The target is the Trigger factor C-terminal domain-containing protein from Candidatus Sungbacteria.

Target sequence: MDIAKITDAFRTNIIEELGLEILPDEQKLRLLDKMASLAETRLMIRVGEKLSEAERAEFSNLMTEGDSEKIFAWLAGHGINVEEWLLEEVARLKSELQEQAKAVD

Starting nanobody, numbered sequentially along the chain: QVQLQQSGGGLVQAGGSLRLSCAASGRTSDIKGMGWFRQAPGKEREFVGGINVSSGNTTYADSVRGRFTISRDDAKATVYLQMNSLKPEDTAVYYCATSSSWLFFKGGEGIGIWGQGTQVTVSS

In silico complex, binder last:
Amino acid sequence: MDIAKITDAFRTNIIEELGLEILPDEQKLRLLDKMASLAETRLMIRVGEKLSEAERAEFSNLMTEGDSEKIFAWLAGHGINVEEWLLEEVARLKSELQEQAKAVD
Amino acid sequence: QVQLQQSGGGLVQAGGSLRLSCAASGRTSDIKGMGWFRQAPGKEREFVGGINVSSGNTTYADSVRGRFTISRDDAKATVYLQMNSLKPEDTAVYYCATSSSWLFFKGGEGIGIWGQGTQVTVSS
């Protein structure tokens, strides 16, 4: 799965399904950027909880290199489906935003 | 909160070189990735290369690896794309882009902050 497909899931879940198309384009992009950053952080926490200490050290070096394809392949080799986990985090973020909107209303 | 100003570009003969620059201003402390995308006429926008702001490591699309180099000037919040051995196939509008997420940086125009674009034309 490429990252563009996950980016489209963010747009669908956070903008379209929450009715935020009315926002100015710049504001929509900023929101999506913040949500992507948060989902990445949550993914890294879940990954760290699943890896051994030695595996975390390897992963940390790989993250420092910053080659996304190598990172995804390495995680897959350790039983972590990054695509699936990111989509789960997108769904969680959507639910949290829906709860916040209901609490204000 | 982040604004991007691009400069450089133009017309060059095949085999030539150009350098593009992208200056970020505003709230730049949240930027995790910066880099370049390009869009040729009739094609979708594609990743060219990027720099991980935290590590300084760079990554490139296969089509430009070995010919293009990204560097940065932290004092000026500016990144550069050095393009060598240019081919007619490199003709495109080049966009600087940033993201608060390194992993999603390659996700394209749907996430992050984008510059205005600059035309690069490589004649045969």
């Amino acid at each position: 799965m490429d990252i563009a497909k996950i980016t489209d899931a963010f747009r669908t879940n956070i903008i379209e399904e929450l009715g935020l198309e009315i926002l100015p384009d710049e504001q929509k992009l900023r929101l999506l950027d913040k949500m992507a950053s948060l989902a990445e952080t949550r993914l890294m926490i879940r990954v760290g909880e699943k890896l051994s200490e030695a595996e975390r050290a390897e992963f940390s070096n790989l993250m420092t290199e910053g080659d996304s394809e190598k990172i995804f392949a390495w995680l897959a080799g350790h039983g972590i489906n990054v695509e699936e986990w990111l989509l789960e985090e997108v769904a969680r973020l959507k639910s949290e935003l829906q709860e916040q909107a209901k609490a204000v209303d | 909160q982040v604004q991007l100003q691009q400069s450089g570009g133009g017309l060059v003969q095949a085999g030539g070189s150009l350098r593009l620059s992208c200056a970020a201003s505003g709230r730049t402390s949240d930027i995790k990735g910066m880099g370049w995308f390009r869009q040729a006429p009739g094609k979708e926008r594609e990743f060219v290369g990027g720099i991980n702001v935290s590590s300084g490591n760079t990554t490139y699309a296969d089509s430009v690896r070995g010919r293009f180099t990204i560097s940065r000037d932290d004092a000026k919040a500016t990144v550069y794309l050095q393009m060598n051995s240019l081919k007619p196939e490199d003709t495109a509008v080049y966009y600087c882009a940033t993201s608060s997420s390194w992993l999603f940086f390659k996700g394209g125009e749907g996430i992050g902050i984008w510059g205005q674009g600059t035309q690069v034309t490589v004649s045969s």

All structures and binding outcomes described here are computed predictions, not measurements.

Round 1 combines T58P, S101I and W102F, and predicted affinity decreases sharply. In the starting binder, CDR3 residue Ser101 hydrogen-bonds to target Glu40 and Trp102 to the backbone of target Gly66, while Thr58 in CDR2 has no stable contact. The variant cannot be placed reliably. Losing both side-chain hydrogen-bond donors may be responsible, but the three substitutions are not separated.

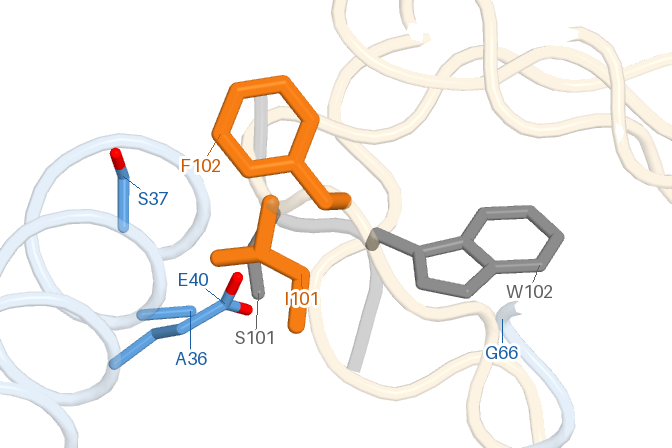
W102F and S101I overlaid on the earlier pose near target Ala36, Glu40 and Gly66, with old side chains gray, new ones orange and target residues blue. Each close-up shows one of several predicted models, with close polar atoms joined by dashes; the text counts only contacts that most of the models share.

Round 2 applies S99Y to the starting design, and the modelled interaction gets much weaker. Ser99 in CDR3 hydrogen-bonds to target Asp33, whereas the tyrosine variant has no dependable binding mode. The ring is probably too large to put its hydroxyl in the same place.

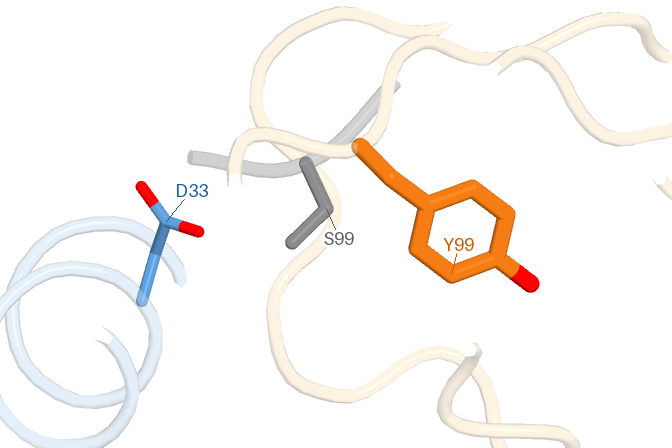
S99Y beside target Asp33.

L103P, in round 3, is expected to hurt binding severely. Leu103 in CDR3 rests against target Glu40 and Phe72, and its backbone hydrogen-bonds to that glutamate. Proline lacks both the amide hydrogen and the reach of leucine, which may explain why no convincing complex emerges.

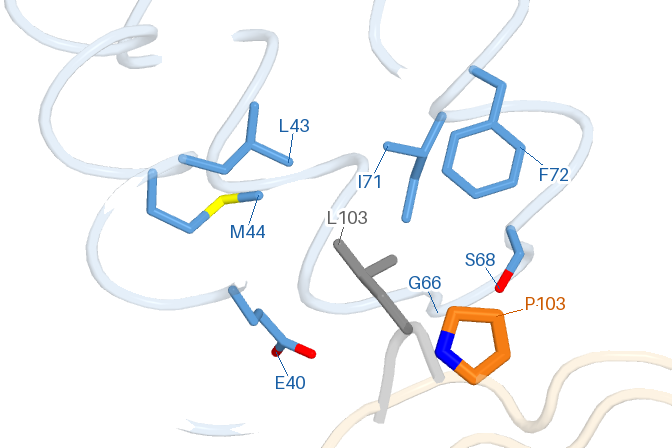
L103P overlaid on the earlier pose near target Glu40, Ile71 and Phe72.

Round 4 introduces G107Y, E109D and G110L in CDR3, and predicted affinity increases. The original residues only graze the target. Now Tyr107 lies against target Ile3, Asp109 against target Thr7, and Leu110 against target Thr7 and Phe10. Elsewhere, binder Leu103 reaches target Ile71 and binder Lys106 forms a salt bridge with target Glu69, while binder Ile111 and Ile113 lose their packing. Better coverage of the target's largely nonpolar N-terminal helix face is a plausible cause, though no single substitution can be credited. This variant becomes the current lead.

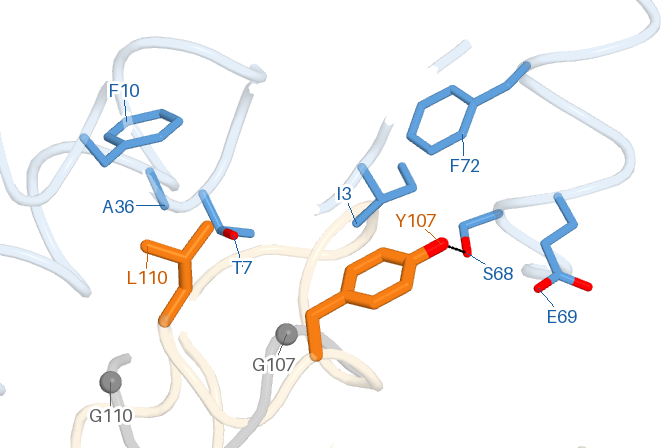
G110L and G107Y near target Ile3, Thr7 and Phe10, with the old binder overlaid on the new pose.

With I111L in round 5, the modelled interaction gets weaker than that of the current lead. Ile111 in CDR3 only brushes target Leu29, and leucine makes similarly marginal contact with target Leu29 and Asp33. These contacts do not explain the decline.

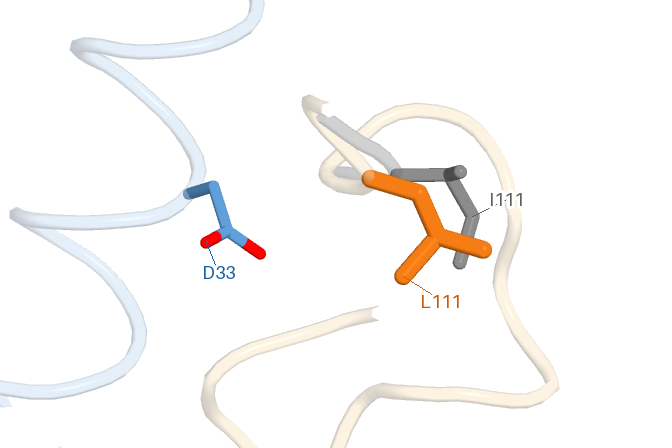
I111L beside target Asp33.

Round 6 tests L110K, and predicted affinity decreases greatly. Leu110 covers target Thr7 and Phe10, but with lysine the binder has no well-defined position. Burying a charge beside an aromatic ring and a threonine is likely more costly than burying leucine there.

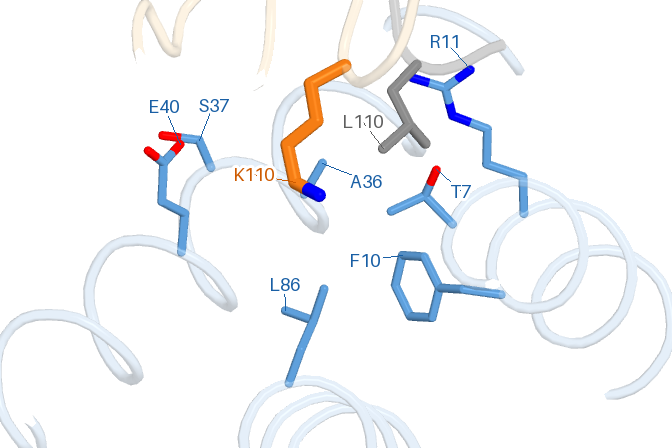
L110K among target Thr7, Phe10, Arg11 and Ala36.

In round 7, N57V, L110Y and G112D together are expected to hurt badly. In the current lead, CDR2 residue Asn57 hydrogen-bonds to the backbone of target Thr64, Leu110 meets target Thr7 and Phe10, and CDR3 residue Gly112 skims target Leu29, Arg30 and Asp33. The variant's placement is uncertain. A lost hydrogen bond, crowding by tyrosine or repulsion from target Asp33 could each contribute.

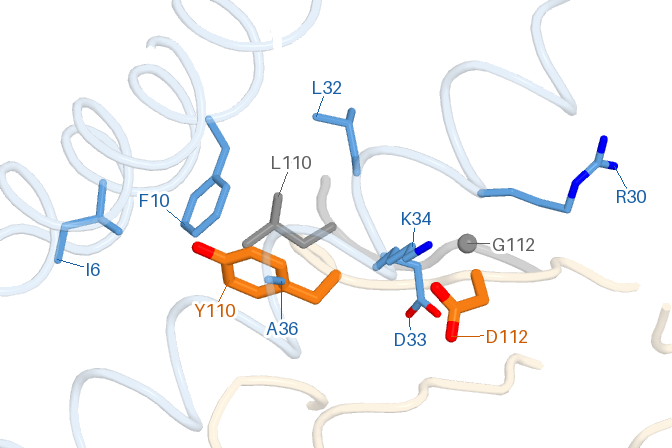
L110Y and G112D overlaid on the earlier pose near target Phe10, Arg30 and Asp33.

Round 8 brings N57R, F104D and D109N, and the modelled interaction gets far weaker. Beforehand, Asn57 contacts target Thr64 and Glu65, Phe104 in CDR3 sits against target Ala36 and Leu86, and Asp109 touches target Thr7. No reliable complex is obtained afterwards. Placing a carboxylate on a hydrophobic patch is a likely penalty, although its effect is not isolated.

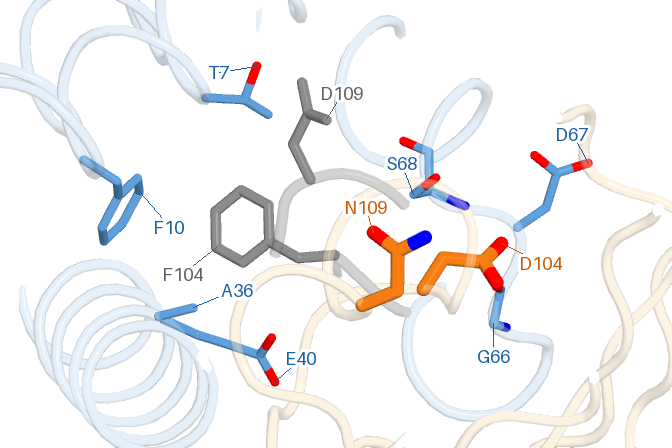
F104D and D109N overlaid on the earlier pose near target Thr7, Phe10 and Ala36.

I113R, in round 9, is expected to help. Ile113 in CDR3 has no persistent contact, whereas arginine forms a salt bridge with target Glu26. Its length and positive charge appear to bring an unused acidic residue into the interface. Binder Tyr107 also gains packing against target Ser68 and Phe72, and the substitution joins the current lead.

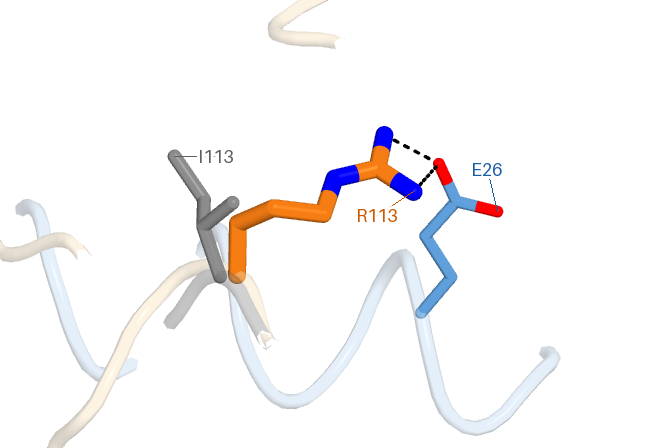
I113R beside target Glu26.

Round 10 makes W102S, and predicted affinity decreases. Trp102 hydrogen-bonds to the backbone of Gly66 in a target loop, while serine bonds instead to target Glu40 through both side chain and backbone. Other contacts shift: binder Asn57 moves its hydrogen bond from target Thr64 to Glu65, and binder Ser101 loses its packing with target Ala36. The new bonds apparently do not make up for the indole's hold on the loop.

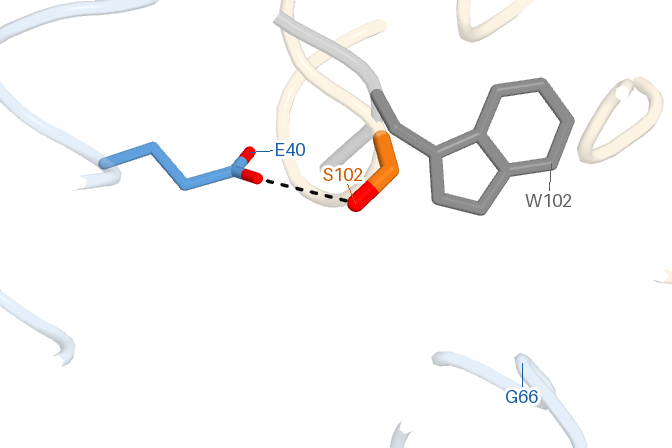
W102S with target Glu40 and Gly66.

After K106E in round 11, the modelled interaction gets much weaker. Lys106 in CDR3 pairs with target Glu69, and the glutamate variant finds no clear binding position. The reversal probably turns an attraction into a repulsion.

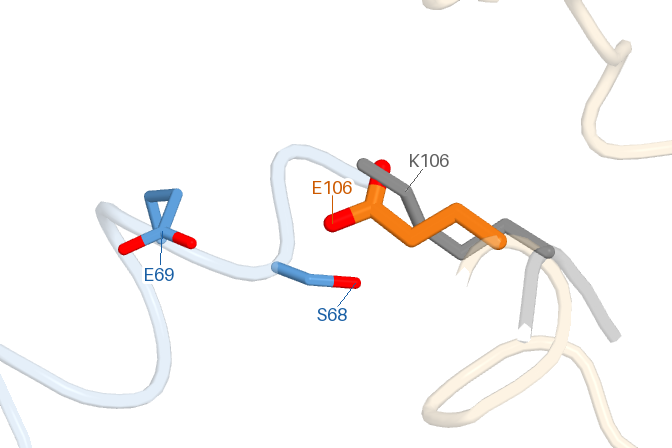
K106E beside target Ser68 and Glu69.

Round 12 combines S100T, L103H and Y107I, and predicted affinity decreases steeply. In the current lead, Ser100 hydrogen-bonds to target Asp33 and Ser37, Leu103 nestles among target Glu40, Ser68, Ile71 and Phe72, and Tyr107 spans target Ile3, Ser68 and Phe72. The variant yields no trustworthy arrangement. Added branching, a polar ring in a partly hydrophobic site and the loss of a broad aromatic surface are all possible causes.

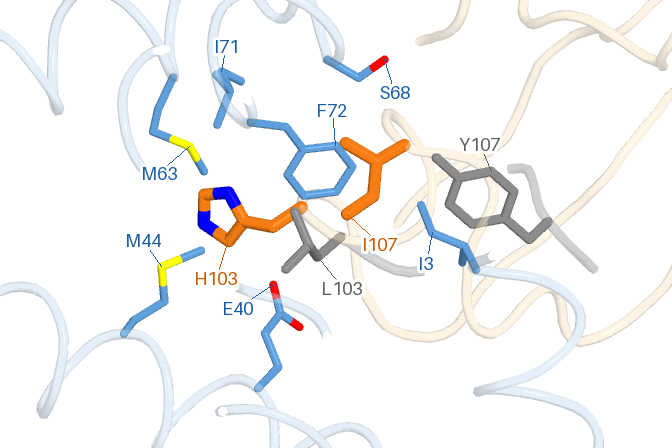
L103H and Y107I among target Ile3, Glu40, Ile71 and Phe72.

W102F, L110G and R113I, in round 13, are expected to hurt considerably. Phe102 still touches target Gly66 but cannot supply the indole's hydrogen bond. Gly110 gives up packing against target Thr7, Phe10 and Ala36, and Ile113 loses the salt bridge to target Glu26. The backbone bond from binder Leu103 to target Ser68 also disappears. How much each loss matters is unresolved.

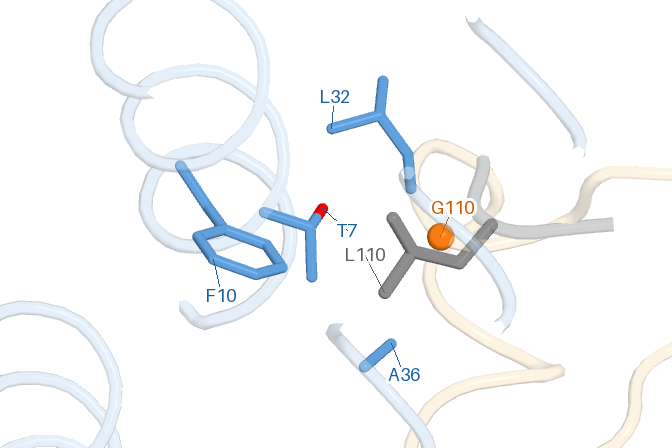
L110G near target Thr7, Phe10, Leu32 and Ala36.

Round 14 tests S101N, and the modelled interaction gets stronger. Ser101 touches target Ala36 and hydrogen-bonds to target Glu40. Asparagine instead bonds to target Asp33 through both backbone and side chain, and lies against target Ala36 and Ser37. Binder Phe104 also regains contact with target Ala36. The longer polar side chain seems to fit this helix better, and it is kept in the current lead.

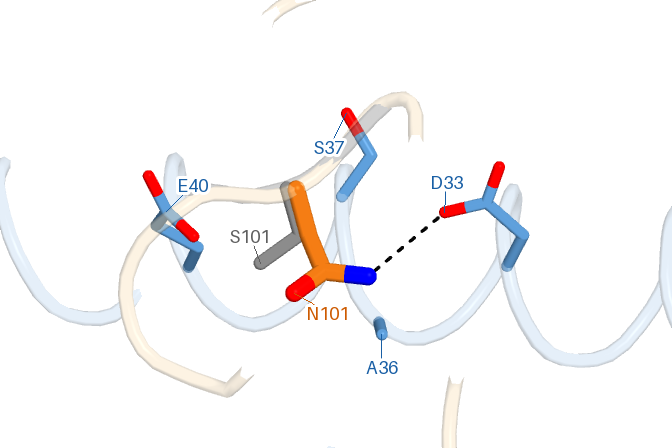
S101N with target Asp33, Ala36, Ser37 and Glu40.

With D109R in round 15, predicted affinity decreases sharply. Asp109 at this stage both touches and hydrogen-bonds to target Thr7, and the arginine variant cannot be positioned with confidence. A short hydrogen-bond acceptor may suit this site better than a long, positively charged side chain.

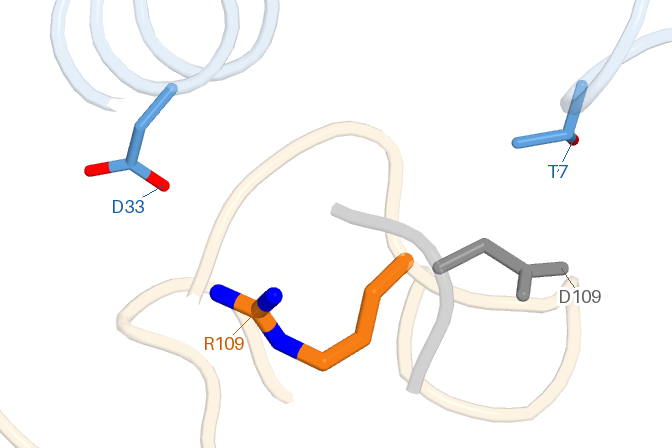
D109R with target Thr7 and Asp33.

Round 16 introduces S55L in CDR2, which is expected to hurt. Ser55 hydrogen-bonds to the backbone of target Thr64, whereas leucine only leans against target Met63 and Thr64. Binder Asn101 also loses its bonds to target Asp33. The added packing, here and elsewhere, seems not to repay the lost polar contacts.

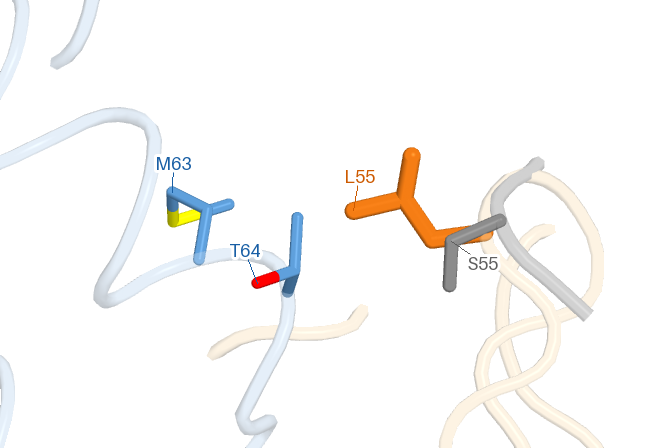
S55L beside target Met63 and Thr64.

In round 17, G112R makes the modelled interaction far weaker. Gly112 passes lightly over target Leu29, Arg30 and Asp33, and arginine leaves the binding mode unresolved. Aspartate here was also part of an unfavorable combination, so the position may need glycine's small size or backbone freedom more than either charge.

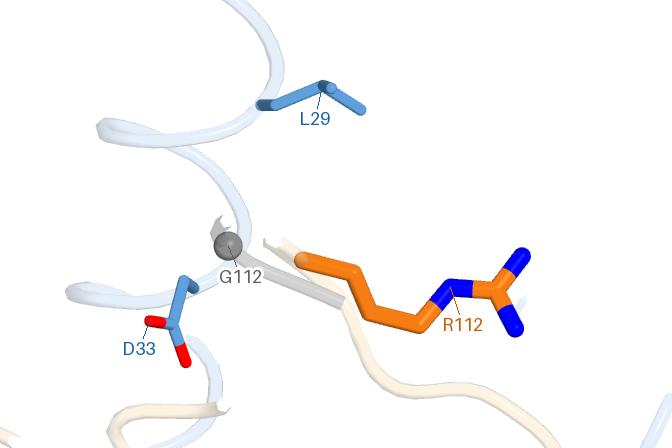
G112R overlaid on the earlier pose near target Leu29 and Asp33.

The best design overall is the one from round 14, carrying S101N, G107Y, E109D, G110L and I113R. Its modelled interaction is much stronger than that of the starting nanobody, and its interface is predicted with confidence.

Final sequence: QVQLQQSGGGLVQAGGSLRLSCAASGRTSDIKGMGWFRQAPGKEREFVGGINVSSGNTTYADSVRGRFTISRDDAKATVYLQMNSLKPEDTAVYYCATSSNWLFFKYGDLIGRWGQGTQVTVSS

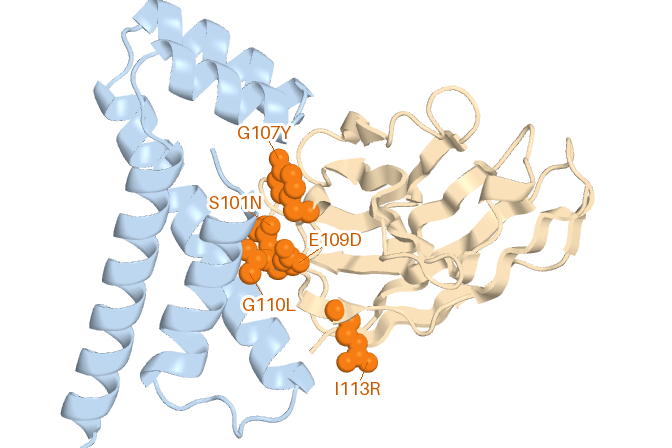
The final complex, with the target pale blue, the binder pale orange and side chains that differ from the start as orange spheres.

The predictions favor a binder whose CDR3 lays hydrophobic and aromatic side chains across the target's helices. Leu103 covers target Met63, Ile71 and Phe72, and Phe104 covers target Ile6, Phe10, Ala36 and Leu86. Tyr107 bridges target Ile3 and Phe72, while Leu110 sits on target Thr7, Phe10 and Ala36. Support for Phe104 and Tyr107 comes only from contacts and combined substitutions.

Around this core, the predictions favor compact polar binder residues: Ser99, Ser100 and Asn101 near target Asp33, Asp109 at target Thr7, and Ser55 and Asn57 at the backbone of target Thr64. They also favor binder Trp102 as a donor to target Gly66, and positive charges at binder positions 106 and 113, opposite target Glu69 and Glu26. The changes to avoid in the binder are bulk at 55, 99 or 112, serine at 102, proline at 103, an acid at 106, arginine at 109, leucine at 111, and charge in the hydrophobic core at 110 and probably 104.